Side-chain changes in a minibinder against a secreted protein

The target is a secreted protein, or possibly one domain of it: MVTDQPVAVLPPAADGGRRVRIGGRYVGIAYGLLDVAAFVQEAGLQDWDEMDVVQSSLIDWQGGGPEAWGT

The starting design is an 84-residue minibinder: SEEFKRRAFEFFRENPGFKEFLEESYNEREEIYYFLRGMRKAAKESGASEEVVEEIEREMRKVFNEMMMIKFLLSLQKEYERAQ

In silico complex, binder last:
Amino acid sequence: MVTDQPVAVLPPAADGGRRVRIGGRYVGIAYGLLDVAAFVQEAGLQDWDEMDVVQSSLIDWQGGGPEAWGT
Amino acid sequence: SEEFKRRAFEFFRENPGFKEFLEESYNEREEIYYFLRGMRKAAKESGASEEVVEEIEREMRKVFNEMMMIKFLLSLQKEYERAQ
């Protein structure tokens, strides 16, 4: 599914990580909210912390929200 | 986790106002978080010691962790509603 949001965090994979796409381009695997924040900042968005990641409407959380990490 | 989910669903059934309580609790903590973030920024800009900044950051972490627990419970509440 193509999303209107510039950031997509895919469902948790078997390895416990979540693939992240920005602008439709795969940018890496996040293992927590700080990893997502780092990816977003590398893509040019200003000083993001975990709260910005959780609250931003720019992120499409697929297969589980920002609370769904691990096991 | 399935046992926890089952016990949580029983609680949700017995406490129909709990969802609204969770939502209000989240909003209150959101306000506190942003207030603390503003305090951290002001402290850094005024040259406060690392110890002062770290204390603010510890409080931010605590509030954020509470918010993530609330968000998890709200996700379980949504599952409960769908199962009804």

Nothing here rests on measurement; every structure and every effect on binding is a prediction.

The first variant, Tyr34Leu + Lys71Tyr, is a predicted loss for binding. In binder helix 2, Tyr34 rests against target Met51, whereas leucine finds no lasting partner. In helix 3, the new Tyr71 keeps the lysine's contacts with target Val54 and Pro66 and adds Glu67. Meanwhile, binder Glu30 loses target Met51, and binder Met68 loses target Leu33 and Pro66. The lost packing probably outweighs the added contact.

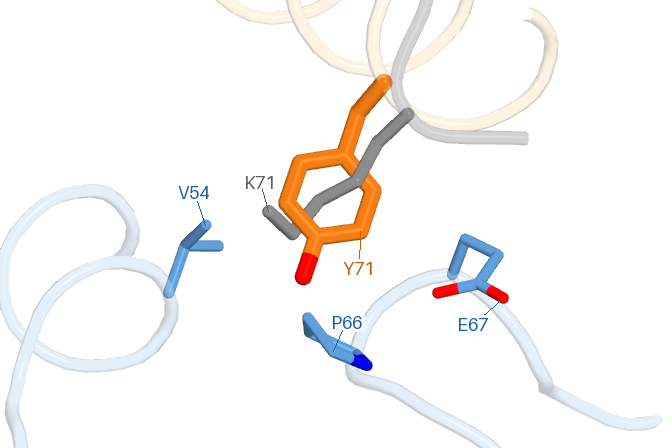
Lys71Tyr beside target Val54, Pro66 and Glu67, with the old side chain in gray, the new one in orange and target residues in blue. Dashes in these pictures mark polar contacts in a single prediction; the text goes by what most predictions agree on, which may be fewer bonds.

The predicted interface of Tyr26Gln + Tyr33Lys is far worse than that of the starting design. Both tyrosines lie in helix 2: Tyr26 packs against and hydrogen-bonds to target Gln55, while Tyr33 covers target Met51 and hydrogen-bonds to Asp49. The variant has no reliable bound structure, perhaps because flexible polar side chains cannot replace the rings' packing surface.

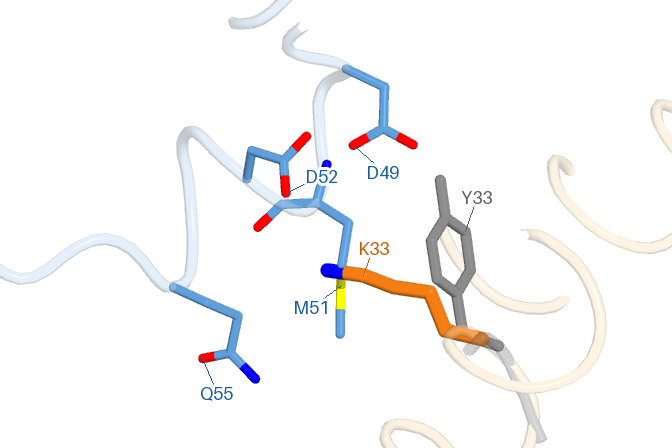
Tyr33Lys laid onto the earlier design's pose, with target Asp49, Met51, Asp52 and Gln55.

In this model, Tyr26Ser + Phe64Tyr appears to leave the binder much worse at binding. Phe64, in helix 3, ordinarily sits among target Leu33, Glu50, Met51 and Val54, but the variant cannot be placed with confidence. A hydroxyl may be unwelcome in that largely nonpolar site, and serine may be too short to reach target Gln55.

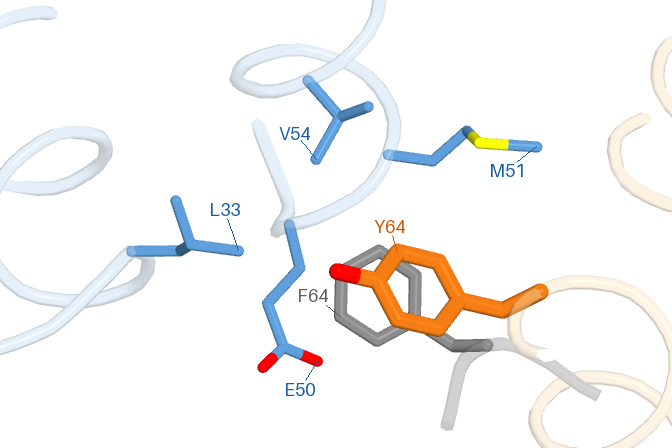
Phe64Tyr among target Leu33, Glu50, Met51 and Val54.

The binder bearing Tyr34Asn + Lys71Phe is expected to engage the target far less tightly than the starting design. The original residues touch target Met51, Val54 and Pro66; where their replacements sit is uncertain. As in the first variant, losing the ring at binder position 34 accompanies adding one at 71, so either could be responsible.

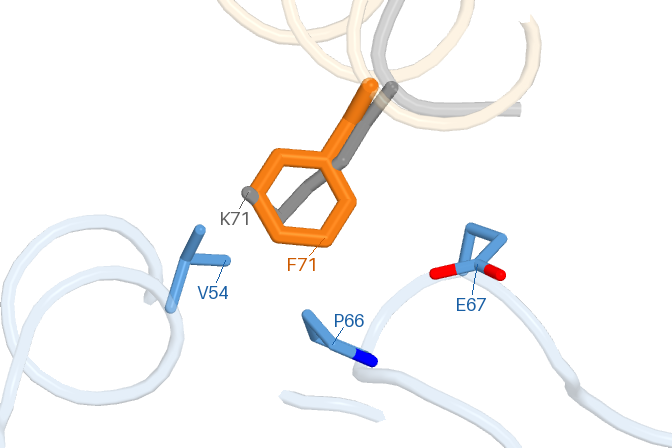
Lys71Phe beside target Val54, Pro66 and Glu67.

The Phe64Gln + Ser75Asn variant looks like a large step backward in the prediction, with no well-defined complex. Ser75, farther along helix 3, only grazes target Glu67, so the likelier cause is putting a polar amide where Phe64 meets target Leu33, Met51 and Val54.

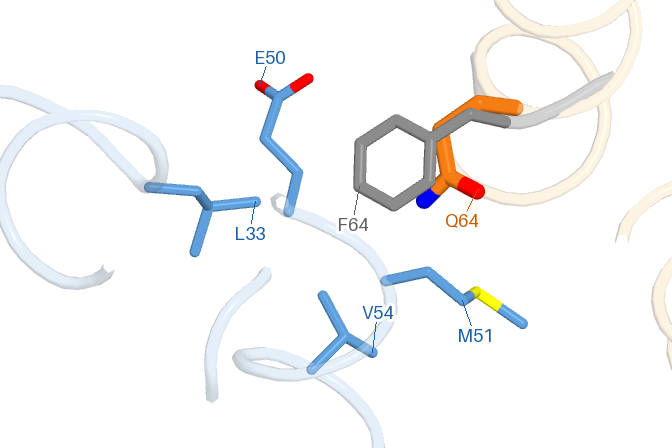
Phe64Gln laid onto the earlier design's pose, with target Leu33, Glu50, Met51 and Val54.

Phe72Thr + Ser75Ala is a predicted gain for binding. In helix 3, Phe72 lies against target Glu67, which threonine only brushes; position 75 makes marginal contact before and after. These contacts do not explain the gain, although a large ring may be a poor neighbor for a carboxylate, and alanine generally favors helices. Both changes are carried forward.

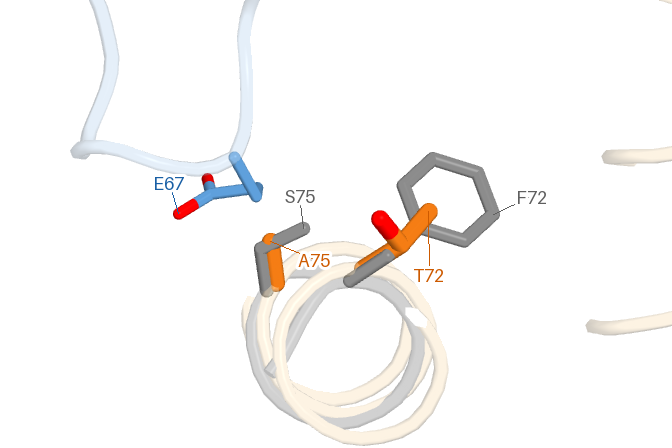
Phe72Thr and Ser75Ala beside target Glu67.

With Phe21Glu + Met67His, the computed interface is better than that of the best design so far. Binder position 21, in helix 2, has no steady target contact with either residue. In helix 3, His67 preserves the methionine's packing on target Met51 and adds a hydrogen bond to Gln55, a plausible source of the gain. Binder Glu30 now packs against that glutamine instead of bonding to it and leaves target Met51, binder Tyr33 gains packing on target Asp49, and binder Lys71 loses target Val54. Both changes are kept.

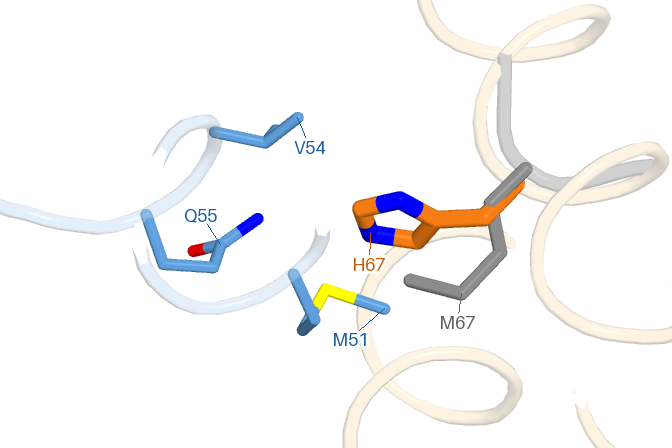
Met67His beside target Met51, Val54 and Gln55.

Glu30Val + Lys71Val appears to make the modelled binder better at binding. Val30, in helix 2, still lies against target Gln55, and Val71 retains target Glu67 while giving up Pro66. Binder Ala75 also settles against target Glu67. Compact side chains may provide this packing with less cost in lost flexibility and hydration than long charged ones. This variant becomes the best design so far.

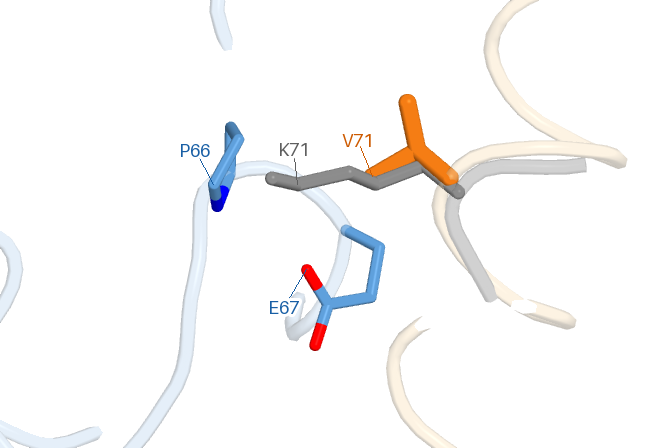
Lys71Val beside target Pro66 and Glu67.

The binder carrying Tyr33Trp + Phe64Tyr is predicted to hold the target far less tightly than the best design so far. Trp33 keeps the tyrosine's contacts and adds target Glu50, but Tyr64 loses target Met51 and Val54. Binder Tyr26 and His67 both lose their hydrogen bonds to target Gln55, and extra packing on target Asp49 and Asp52 does not compensate. Both variants containing Phe64Tyr fare badly, which casts suspicion on the hydroxyl without isolating it.

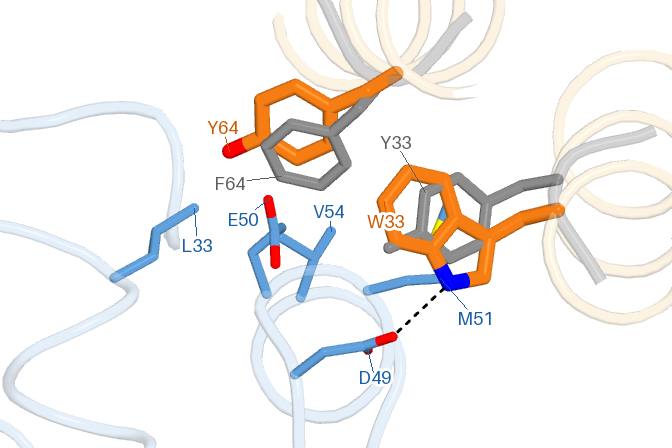
Phe64Tyr and Tyr33Trp with target Leu33, Asp49, Glu50, Met51 and Val54.

Tyr33Glu + Arg37Trp looks like a major setback in the model and yields no dependable pose. Arg37, in helix 2, forms salt bridges with target Asp49 and Asp52, which tryptophan cannot do. Glutamate at binder position 33 would also bring negative charge to this acidic patch while removing a ring from target Met51.

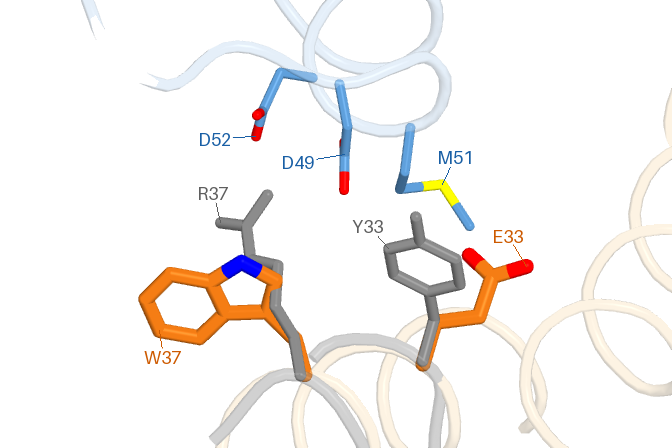
Arg37Trp and Tyr33Glu laid onto the earlier design's pose, with target Asp49, Met51 and Asp52.

Arg37Asn + Phe64Trp is a large predicted loss for binding, and the binder's placement becomes uncertain. Short, neutral asparagine cannot reproduce the arginine's salt bridges, and tryptophan may be too bulky for the site that phenylalanine fills between target Leu33 and Met51.

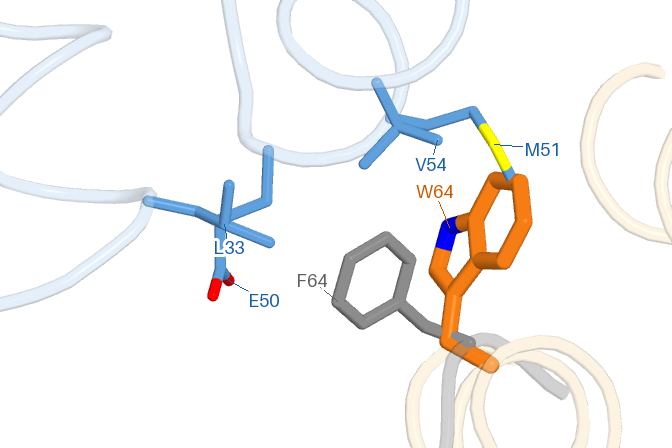
Phe64Trp laid onto the earlier design's pose, with target Leu33, Glu50, Met51 and Val54.

The modelled interface for His67Gln + Ala75Ile is far poorer than that of the best design so far. No trustworthy complex emerges to show the new contacts. Glutamine can form hydrogen bonds but may not match the histidine ring's fit between target Met51 and Gln55, and isoleucine adds bulk where alanine meets target Glu67.

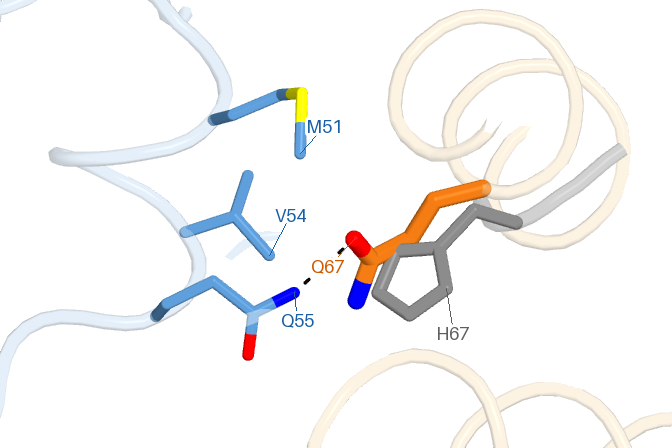
His67Gln beside target Met51, Val54 and Gln55.

In the prediction, Arg29Lys + Arg37Phe leaves the binder much worse at binding, with no settled position on the target. The first change conserves charge at a helix 2 position that scarcely reaches target Met51. Losing the salt bridges from binder Arg37 to target Asp49 and Asp52 is therefore the more probable cause.

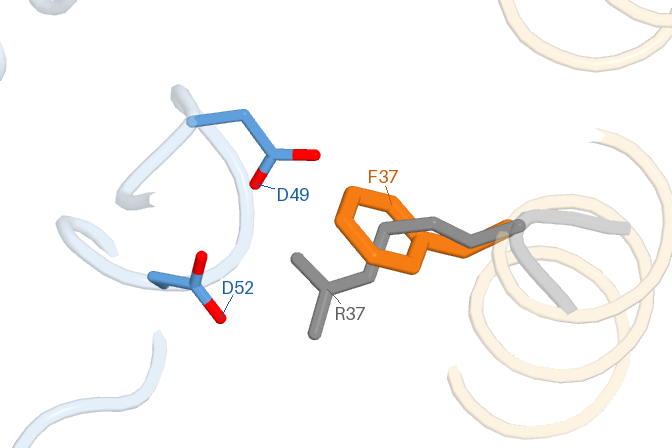
Arg37Phe laid onto the earlier design's pose, with target Asp49 and Asp52.

The binder bearing Glu24Arg + Arg37Lys is expected to engage the target about as tightly as the best design so far. Position 24, in helix 2, makes no lasting target contact either way, and Lys37 maintains the salt bridges to target Asp49 and Asp52. Positive charge thus seems to matter more here than arginine's particular shape. Neither change is adopted.

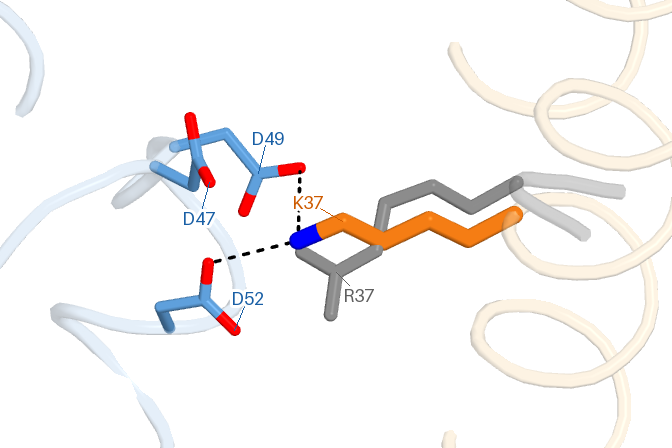
Arg37Lys beside target Asp47, Asp49 and Asp52.

The Arg37Gln + Ala75Asp variant looks like a long step backward in computed binding. Gln37 offers a hydrogen bond to target Asp49 in place of the salt bridges, and Asp75 puts a negative charge near target Glu67, where alanine packs. Weaker attraction at one site and repulsion at the other probably both contribute.

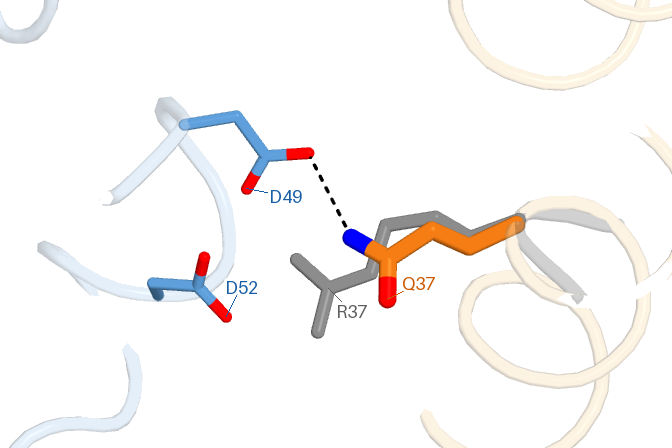
Arg37Gln beside target Asp49 and Asp52.

Val30Ile + Thr72Ser is predicted to be roughly neutral for binding. Isoleucine meets target Gln55 as valine does, and serine keeps the packing on target Glu67 that Thr72 makes in the best design so far. Both binder positions seem to tolerate a small difference in size, and the changes are not retained.

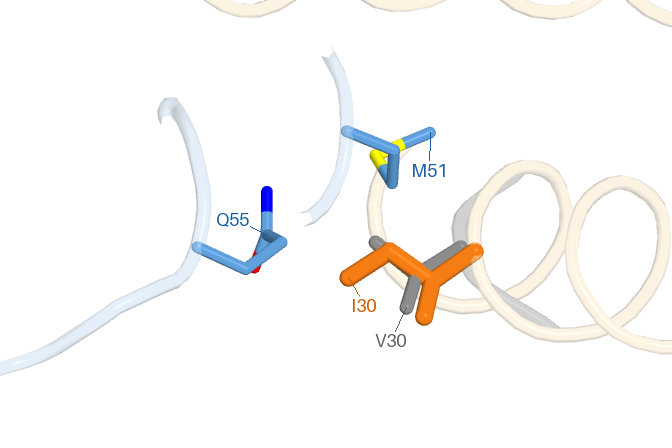
Val30Ile beside target Met51 and Gln55.

For Tyr33Ala + Tyr34Trp, the predicted interface is far worse than that of the best design so far. In that design both tyrosines contact target Met51, with Tyr33 hydrogen-bonded to target Asp49 and Tyr34 to target Asp52. The variant has no convincing bound arrangement. Alanine removes one ring and its hydroxyl, and tryptophan may fit poorly in place of the other.

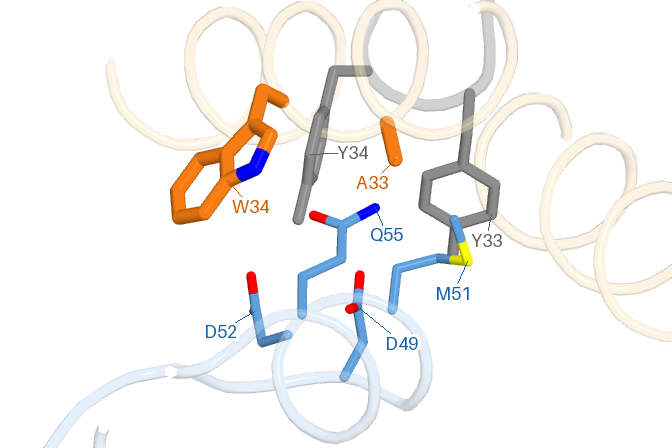
Tyr33Ala and Tyr34Trp with target Asp49, Met51, Asp52 and Gln55.

In this model, Tyr26Phe + Ala75Val appears to leave binding about the same. Phe26 loses the hydrogen bond to target Gln55 but still packs there, suggesting that the ring matters more than the hydroxyl. Val75 touches target Glu67 as alanine does, although binder Val71 loses that contact. The best design so far is unchanged.

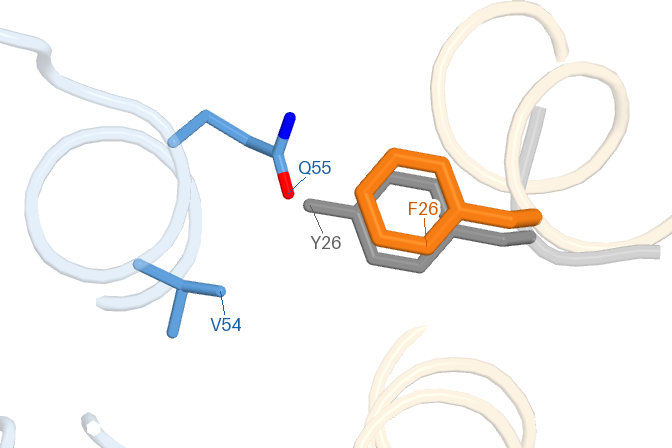
Tyr26Phe beside target Val54 and Gln55.

The binder with Val71Thr + Ala75Ile is predicted to engage the target less tightly than the best design so far. Thr71 lacks the valine's steady contact with target Glu67, Ile75 keeps the alanine's, and binder Arg37 gains packing on target Asp49. Added polarity at 71 or bulk at 75 may account for the loss. Because Ile75 is compatible with a defined complex here, His67Gln seems the likelier reason that the earlier Ile75 variant lacks one.

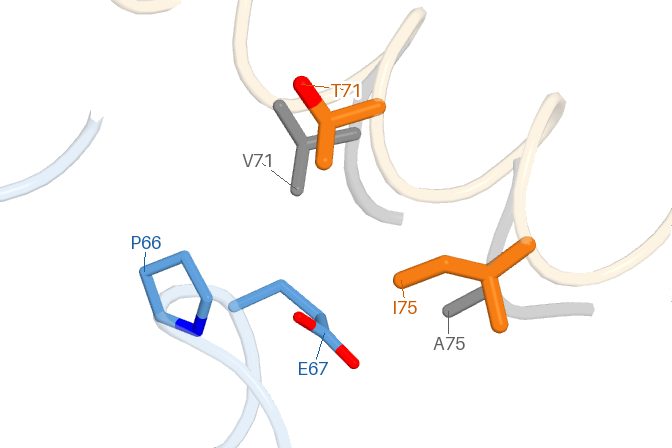
Ala75Ile and Val71Thr beside target Pro66 and Glu67.

The best design overall carries Phe21Glu + Glu30Val + Met67His + Lys71Val + Phe72Thr + Ser75Ala. It has a confidently modelled interface and is predicted to bind far better than the starting design. Its sequence is: SEEFKRRAFEFFRENPGFKEELEESYNERVEIYYFLRGMRKAAKESGASEEVVEEIEREMRKVFNEHMMIVTLLALQKEYERAQ

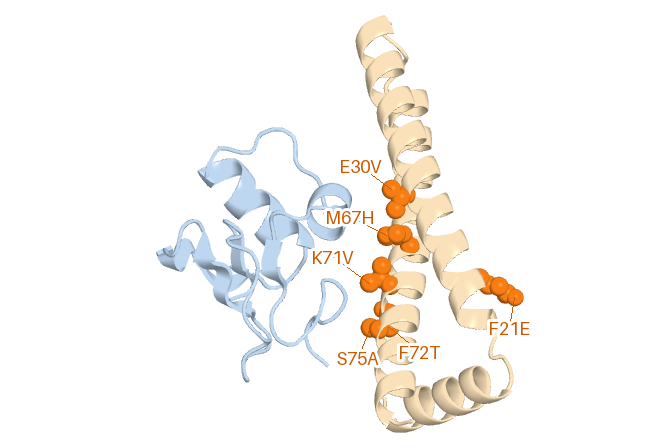
The whole final complex, with the target in pale blue, the binder in pale orange and side chains that differ from the start as orange spheres.

Taken together, the predictions favor a binder whose second and third helices surround target Met51 with rings and meet the neighboring aspartates with positive charge. On the binder, this means phenylalanine at 64 for the largely nonpolar site, tyrosines at 33 and 34 to combine packing with hydrogen bonds, and arginine or lysine at 37. Around target Gln55, they favor tyrosine or phenylalanine at binder position 26, valine or isoleucine at 30, and histidine at 67. Facing target Glu67, small uncharged binder residues do best: valine at 71, threonine or serine at 72, and alanine or valine at 75.

The predictions disfavor removing the charge at binder position 37, taking the rings from 26, 33 or 34, making 64 larger or more polar, and placing acidic side chains next to target Asp49 or Glu67. Because every variant pairs two changes, these preferences for individual positions remain inferences.